# Side-chain swaps in a minibinder against a NIPSNAP domain-containing protein

The target was a NIPSNAP domain-containing protein.

Target sequence: MLHQLRIYEIFERNKAAFHARFRDHAARIMARHGFKIVAMWETRSATRTEFAYILAWPDAETKAARWASFMADPEWTEIKRVTAIEHGDLVGAIEDRLMVLTDYSPRL

Starting binder sequence: SKEKKENLVILILLEAFQEYAEKNPEASLEAGKKGDTNEASKKIAKAAMEYAKGSKKFQKKISEVGVEVSEERLFELLARELNQA

Here is the predicted structure of the unmutated complex.
């Protein structure tokens, strides 16, 4: 079992559009491609607003295959096209960490 | 604005990526196996841009936007777009 932490820079001026896109579209399309979302958070640092989420994967090969199919999904591509026209960029910098749960951790 | 025109070029490149992935499903999977997802998006972006470069259709669409933008800038924008959920 692997976990993947992703942290997106998002922007106060249009984060409502980001959340709407993720909530109403990205999450269900991810589910269609076999993504398992553990949890999703918004947080703020001194310099930016962030959206953080954790995905669960059985192994690295499954992670790679499902990300590739999601990136190629034509519905998701079209949704990104429309939102970019209407709202501009919704996401800035992205951090990505592949993690192994310690044996003393509570289950996620 | 220049940013809006750059965004139109990125949309054309996303269309090219869809065509590339449809024709090359194993190559897209293989690119994603190495490194983290940020690196996978860069490798897929490079492959998609090479595909668009060899396509008269996509090159014509890009030229019709009429924006001056470097290949390096387009690569950065496309990789970022592929990488976001």
């Amino acid at each position: 079992m692997l976990h993947q932490l992703r942290i997106y820079e998002i922007f106060e001026r249009n984060k409502a559009a980001f959340h709407a896109r993720f909530r109403d579209h990205a999450a269900r399309i991810m589910a269609r491609h076999g993504f398992k979302i553990v949890a999703m958070w918004e947080t703020r640092s001194a310099t930016r607003t962030e959206f953080a989420y954790i995905l669960a994967w059985p192994d690295a090969e499954t992670k790679a295959a499902r990300w590739a199919s999601f990136m190629a999904d034509p519905e998701w591509t079209e949704i990104k096209r429309v939102t970019a026209i209407e709202h501009g960029d919704l996401v800035g910098a992205i951090e990505d960490r592949l993690m192994v749960l310690t044996d003393y951790s509570p289950r996620l | 604005s220049k940013e809006k025109k750059e965004n139109l070029v990125i949309l054309i490149l996303l269309e090219a990526f869809q065509e590339y992935a449809e024709k090359n499903p194993e190559a897209s999977l293989e690119a994603g196996k190495k490194g983290d997802t940020n690196e996978a998006s860069k490798k897929i972006a490079k492959a998609a841009m090479e595909y668009a470069k060899g396509s008269k259709k996509f090159q014509k669409k890009i030229s019709e936007v009429g924006v001056e933008v470097s290949e390096e800038r387009l690569f950065e924008l496309l990789a970022r777009e592929l990488n976001q959920a």

All structures and verdicts on binding here came from computed predictions of the interface, and none was checked by experiment.

1. Ala85Pro greatly weakened predicted binding relative to the starting design, the first reference. The binder's last residue had rested against target Tyr8, Met30 and Phe70, with a backbone hydrogen bond to Tyr8. The proline candidate could not be placed reliably on the target. Proline restricts the backbone and lacks an amide hydrogen, so it may have distorted this tucked-in chain end.

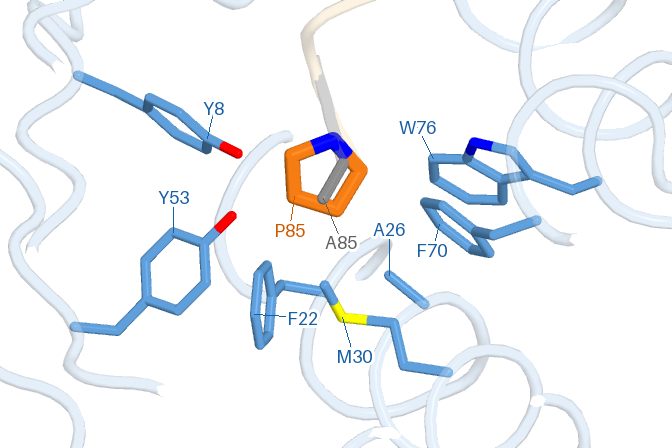
Binder swap Ala85Pro, with the old side chain in gray, the new one in orange, and target residues including Tyr8, Met30 and Phe70 in blue. Here and below, any dashes link polar atoms that lie close in one sampled model; the discussion ignores those that don't recur across predictions.

2. The next candidate carried Gln84Glu and was modelled as a looser binder than the reference. In the binder's tail, Gln84 had hydrogen-bonded to target Arg21 and lain against Val91. Glutamate might seem a natural partner for arginine, but no dependable complex emerged. Partly burying a charge may have cost more than the pairing could repay.

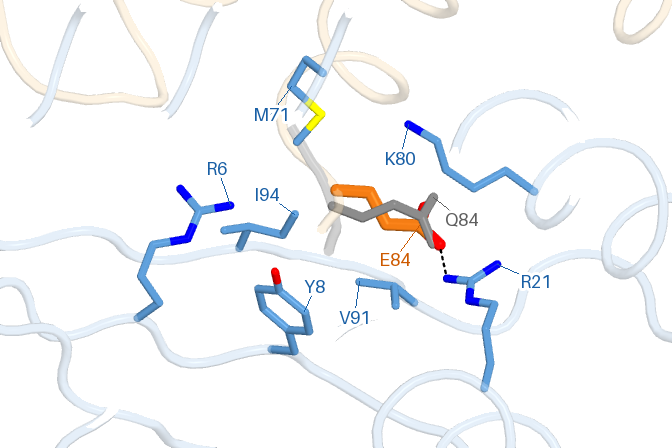
Binder swap Gln84Glu beside target Tyr8, Arg21 and Val91.

3. The Gln84Trp candidate was classed as sharply reducing predicted affinity. Its position on the target was uncertain, so no new contacts could be read. Tryptophan lacks glutamine's side-chain oxygen for accepting a hydrogen bond from target Arg21, and its bulk probably fitted poorly as well.

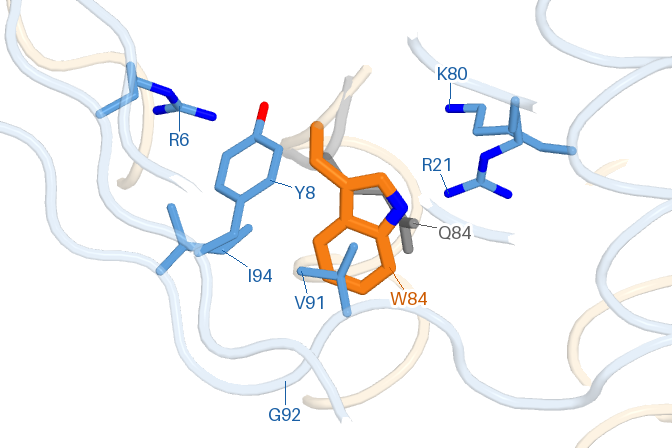
Binder swap Gln84Trp with target Arg21, Val91 and Ile94.

4. After Asn7Phe, computed binding was about the same, and the reference stayed. Asn7, in the binder's first helix, had only grazed target Ala84 and Ile85, whereas phenylalanine leaned on Arg81 and Ala84. Elsewhere, binder Gly35 gained a backbone hydrogen bond to target Lys63, and binder Glu81 lost its packing against target Lys80. The added contacts brought no clear net benefit.

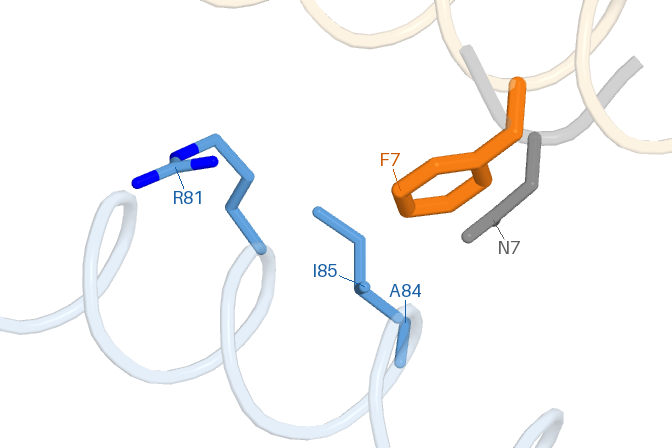
Binder swap Asn7Phe near target Arg81, Ala84 and Ile85.

5. When Thr37Tyr was introduced, the predicted verdict was severe impairment. Thr37, in the binder's third helix, had hydrogen-bonded to target Gln4, nestled against Arg6 and Trp67, and made a backbone hydrogen bond to Asp96. Tyrosine gave no trustworthy arrangement, suggesting that a site suited to a short polar side chain had no room for a ring.

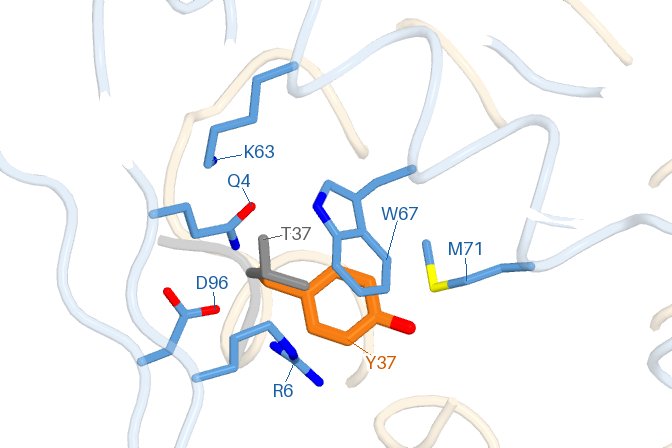
Binder swap Thr37Tyr among target Gln4, Arg6, Trp67 and Asp96.

6. Asp36Ala weakened modelled binding by a wide margin. This binder loop residue had sat near target Asp96, so alanine removed an apparent repulsion between negative charges, yet the candidate found no convincing placement. The contacts did not explain this. Aspartate often caps the start of a helix, and here it might have steadied the one carrying binder Thr37.

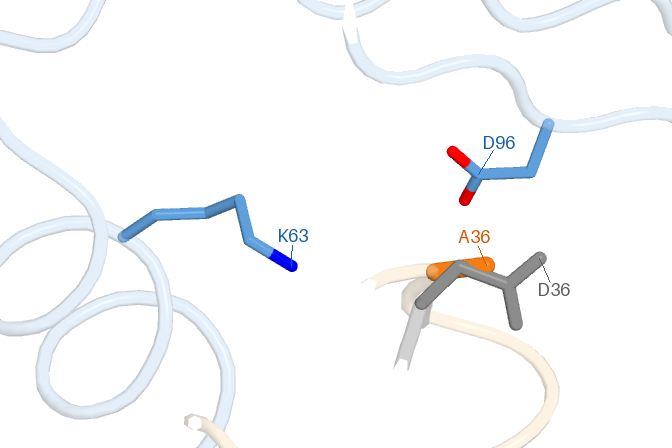
Binder swap Asp36Ala beside target Lys63 and Asp96.

7. With Leu82Tyr under evaluation, the binder was predicted to hold about as tightly as the reference. From the binder's fifth helix, both side chains lay against target Met71. Binder Leu29 lost contact with target Ala65, and binder Thr37 and Asn38 lost their hydrogen bonds to target Asp96 and Ile94, respectively. The ring was tolerated despite these losses, but was not kept.

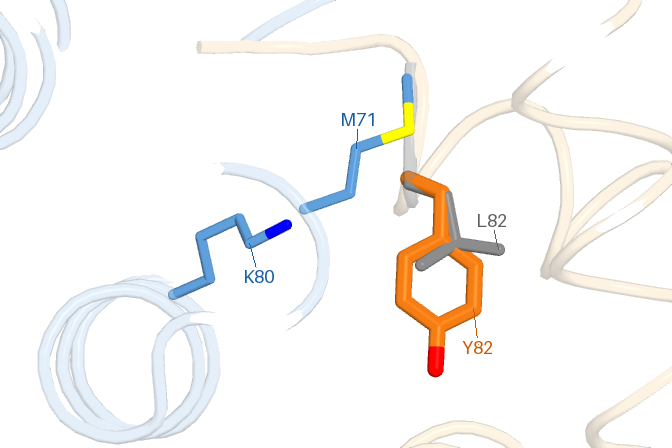
Binder swap Leu82Tyr with target Met71 and Lys80.

8. Prediction classed Gln18Asp as roughly neutral for affinity, and it was not adopted. Gln18, in the binder's first helix, had rested on target Pro74, while the shorter aspartate only brushed target Ala72. The proline contact therefore seemed to contribute little.

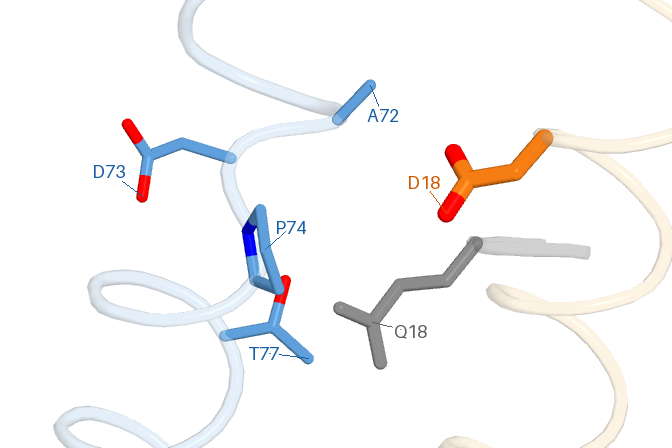
Binder swap Gln18Asp near target Ala72, Pro74 and Thr77.

9. Expected binding after Ala21Gly was essentially unchanged, so the reference stood. Neither residue at this position in the binder's first helix made lasting contact with the target. Glycine tends to destabilize helices, but no such cost was evident here.

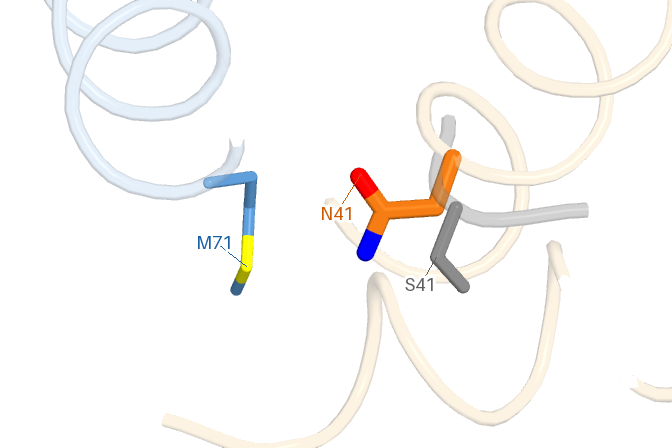
Binder swap Ala21Gly, with the old binder superimposed on the new pose and no target residue near enough to draw.

10. Introducing Ser41Asn brought a verdict of heavily impaired predicted binding. Ser41, in the binder's third helix, had made only glancing contact with target Met71, yet asparagine left the complex poorly defined. The position may have needed a small side chain, although the contacts alone could not show why.

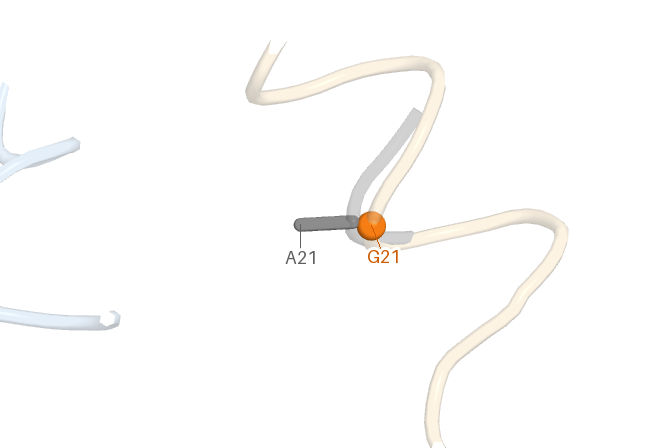
Binder swap Ser41Asn beside target Met71.

11. Lys33Glu weakened predicted binding. Lys33, in the binder's second helix, had scarcely reached target Ala64, and the glutamate candidate had no reliable placement. So faint a contact did not account for the loss, though an added negative charge near target Asp96 may have been unfavorable.

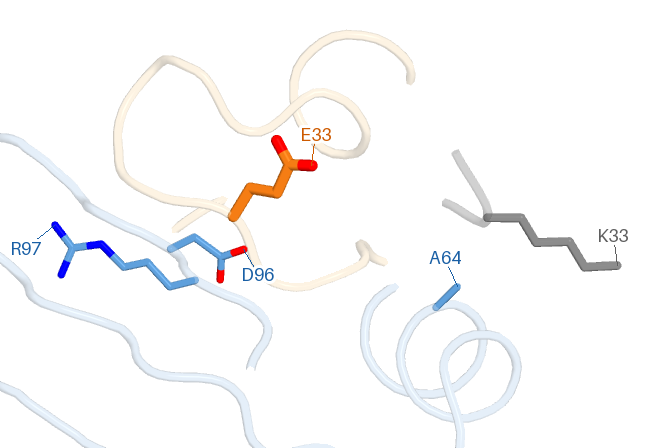
Binder swap Lys33Glu, overlaid on the earlier design's pose, with target Ala64, Asp96 and Arg97.

12. The candidate bearing Ser28Ile was modelled as a tighter binder and became the reference. Ser28, in the binder's second helix, had only skimmed target Ala68, whereas isoleucine settled against it. Binder Arg80 also gained contact with target Gly92, while binder Glu81 and Leu82 lost their packing against target Lys80 and Met71, respectively. Covering the alanine's methyl group with a nonpolar side chain plausibly supplied the gain.

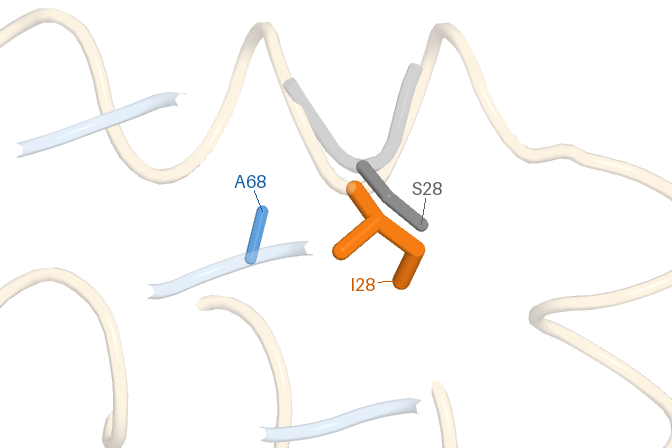
Binder swap Ser28Ile beside target Ala68.

13. Gln84Tyr, made on the new reference, fell into the class of reduced predicted affinity. The ring touched target Tyr8, Arg21, Lys80, Val91 and Ile94, but the hydrogen bond to Arg21 vanished, and binder Ala85 no longer packed against target Tyr8. Together with the glutamate and tryptophan results, this suggested that the site preferred a neutral amide of glutamine's size.

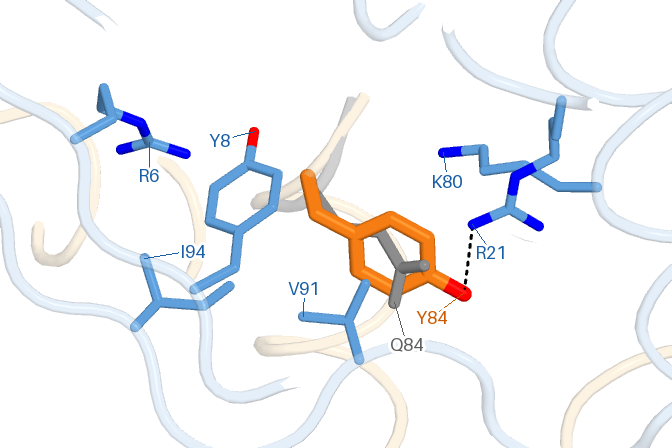
Binder swap Gln84Tyr among target Tyr8, Arg21, Lys80, Val91 and Ile94.

14. After Ile28Val, computed binding remained about level, and isoleucine was retained. Valine still covered target Ala68. Binder Leu29, Asp36 and Leu82 gained packing against target Ala64, Asp96 and Met71, respectively, while binder Leu11 and Arg80 lost theirs against target Ile85 and Gly92. Either branched, nonpolar side chain appeared to serve.

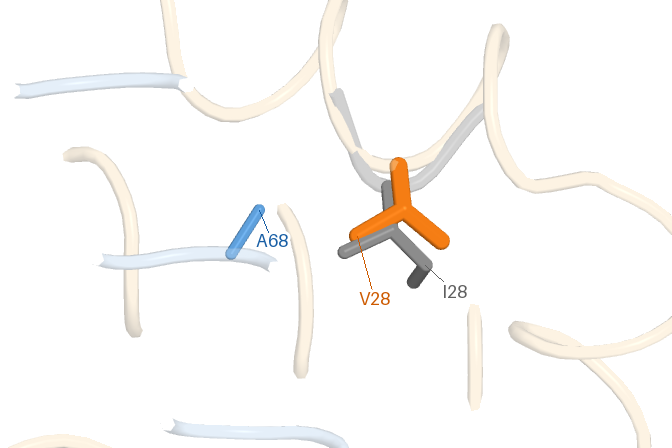
Binder swap Ile28Val beside target Ala68.

15. When Gln18Trp was introduced, the prediction was impaired binding. In this reference, binder Gln18 had lain against target Thr77 and hydrogen-bonded to it. Tryptophan instead contacted target Ala72 and Pro74 and bonded to the Ala72 backbone. Binder Glu81 and Leu82 regained their earlier packing, but binder Leu11, Phe17 and Arg80 parted from target Ile85, Met71 and Gly92, respectively. Since aspartate had been tolerated earlier, the likely problem was bulk that shifted the first helix.

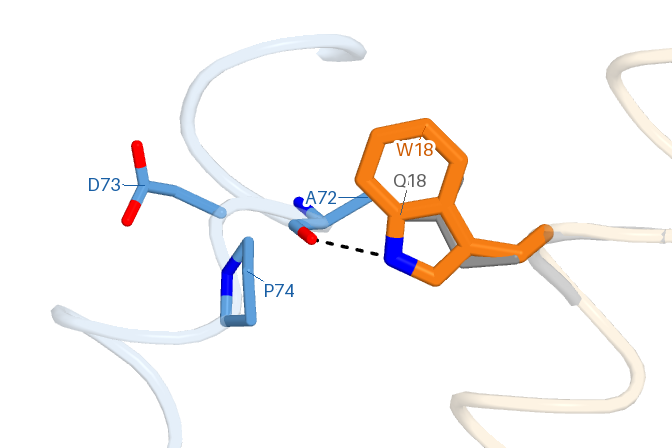
Binder swap Gln18Trp, with the old binder superimposed on the new pose, near target Ala72, Asp73 and Pro74.

16. Leu11Ala greatly strengthened predicted binding and joined Ser28Ile in the reference. Leu11, in the binder's first helix, had pressed on target Arg81 and Ile85, and alanine kept only the Ile85 contact. Binder Leu8 now reached target Ile85, and binder Leu14 met target Lys80 and Arg81. A like-charge approach between binder Glu3 and target Asp89 disappeared, as did the packing of binder Ala85 against target Tyr8. The smaller side chain probably let the helix seat better, bringing its neighbors into play.

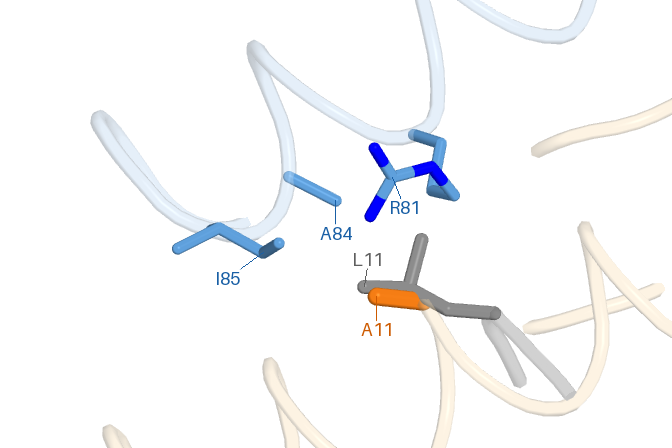
Binder swap Leu11Ala near target Arg81, Ala84 and Ile85.

17. The Ala11Tyr candidate was predicted to be a far looser binder than the reference. Tyrosine spread across target Thr77, Lys80 and Arg81, while binder Leu8 and Leu14 lost the contacts they had just gained. Added packing of binder Asp36 against target Asp96, and of binder Ala85 against target Tyr8, did not compensate. Like leucine, the ring seemed to prop the helix away from its best fit.

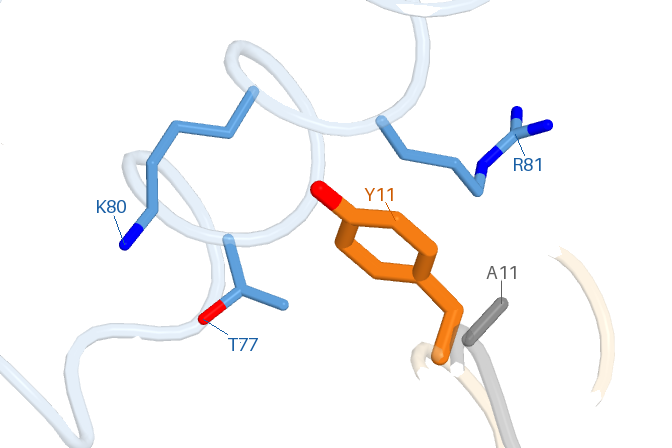
Binder swap Ala11Tyr, with the old binder superimposed on the new pose, near target Thr77, Lys80 and Arg81.

The best design overall carried Leu11Ala and Ser28Ile. It had a confidently modelled interface and was predicted to bind far better than the start.

Final binder sequence: SKEKKENLVIAILLEAFQEYAEKNPEAILEAGKKGDTNEASKKIAKAAMEYAKGSKKFQKKISEVGVEVSEERLFELLARELNQA

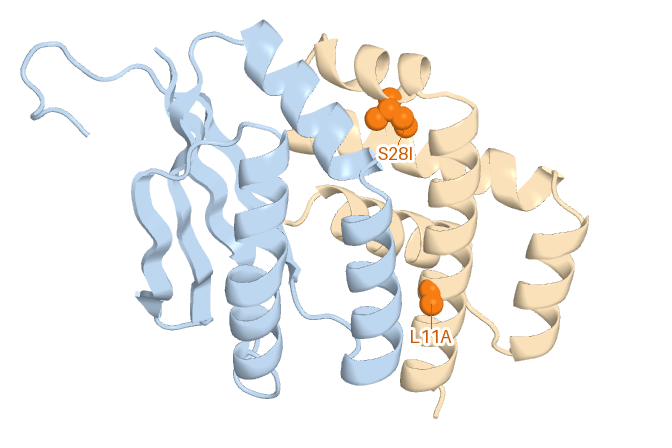
The whole final complex, with the target in pale blue, the binder in pale orange, and side chains that differ from the start as orange spheres.

Against this target, the predictions favored keeping three closely fitted binder residues: Thr37 at target Gln4, Arg6 and Trp67; Gln84 bonded to target Arg21; and Ala85 among target Phe22, Met30 and Phe70. Binder Asn38, Arg80 and Asn83 added polar links to target Ile94, Asp89 and Arg6, respectively, but were never varied. Along the helices, the predictions favored a branched, nonpolar residue at binder position 28 over target Ala68, and a small one at position 11, with binder Leu8 and Leu14 meeting the target on either side.

They disfavored aromatic bulk at binder positions 11, 18, 37 and 84, proline at 85, glutamate at 33 or 84, alanine at 36 and asparagine at 41. Binder positions 7, 21 and 82 tolerated the swaps tried. Overall, a side chain that suited its space was predicted to serve better than one that simply touched more of the target.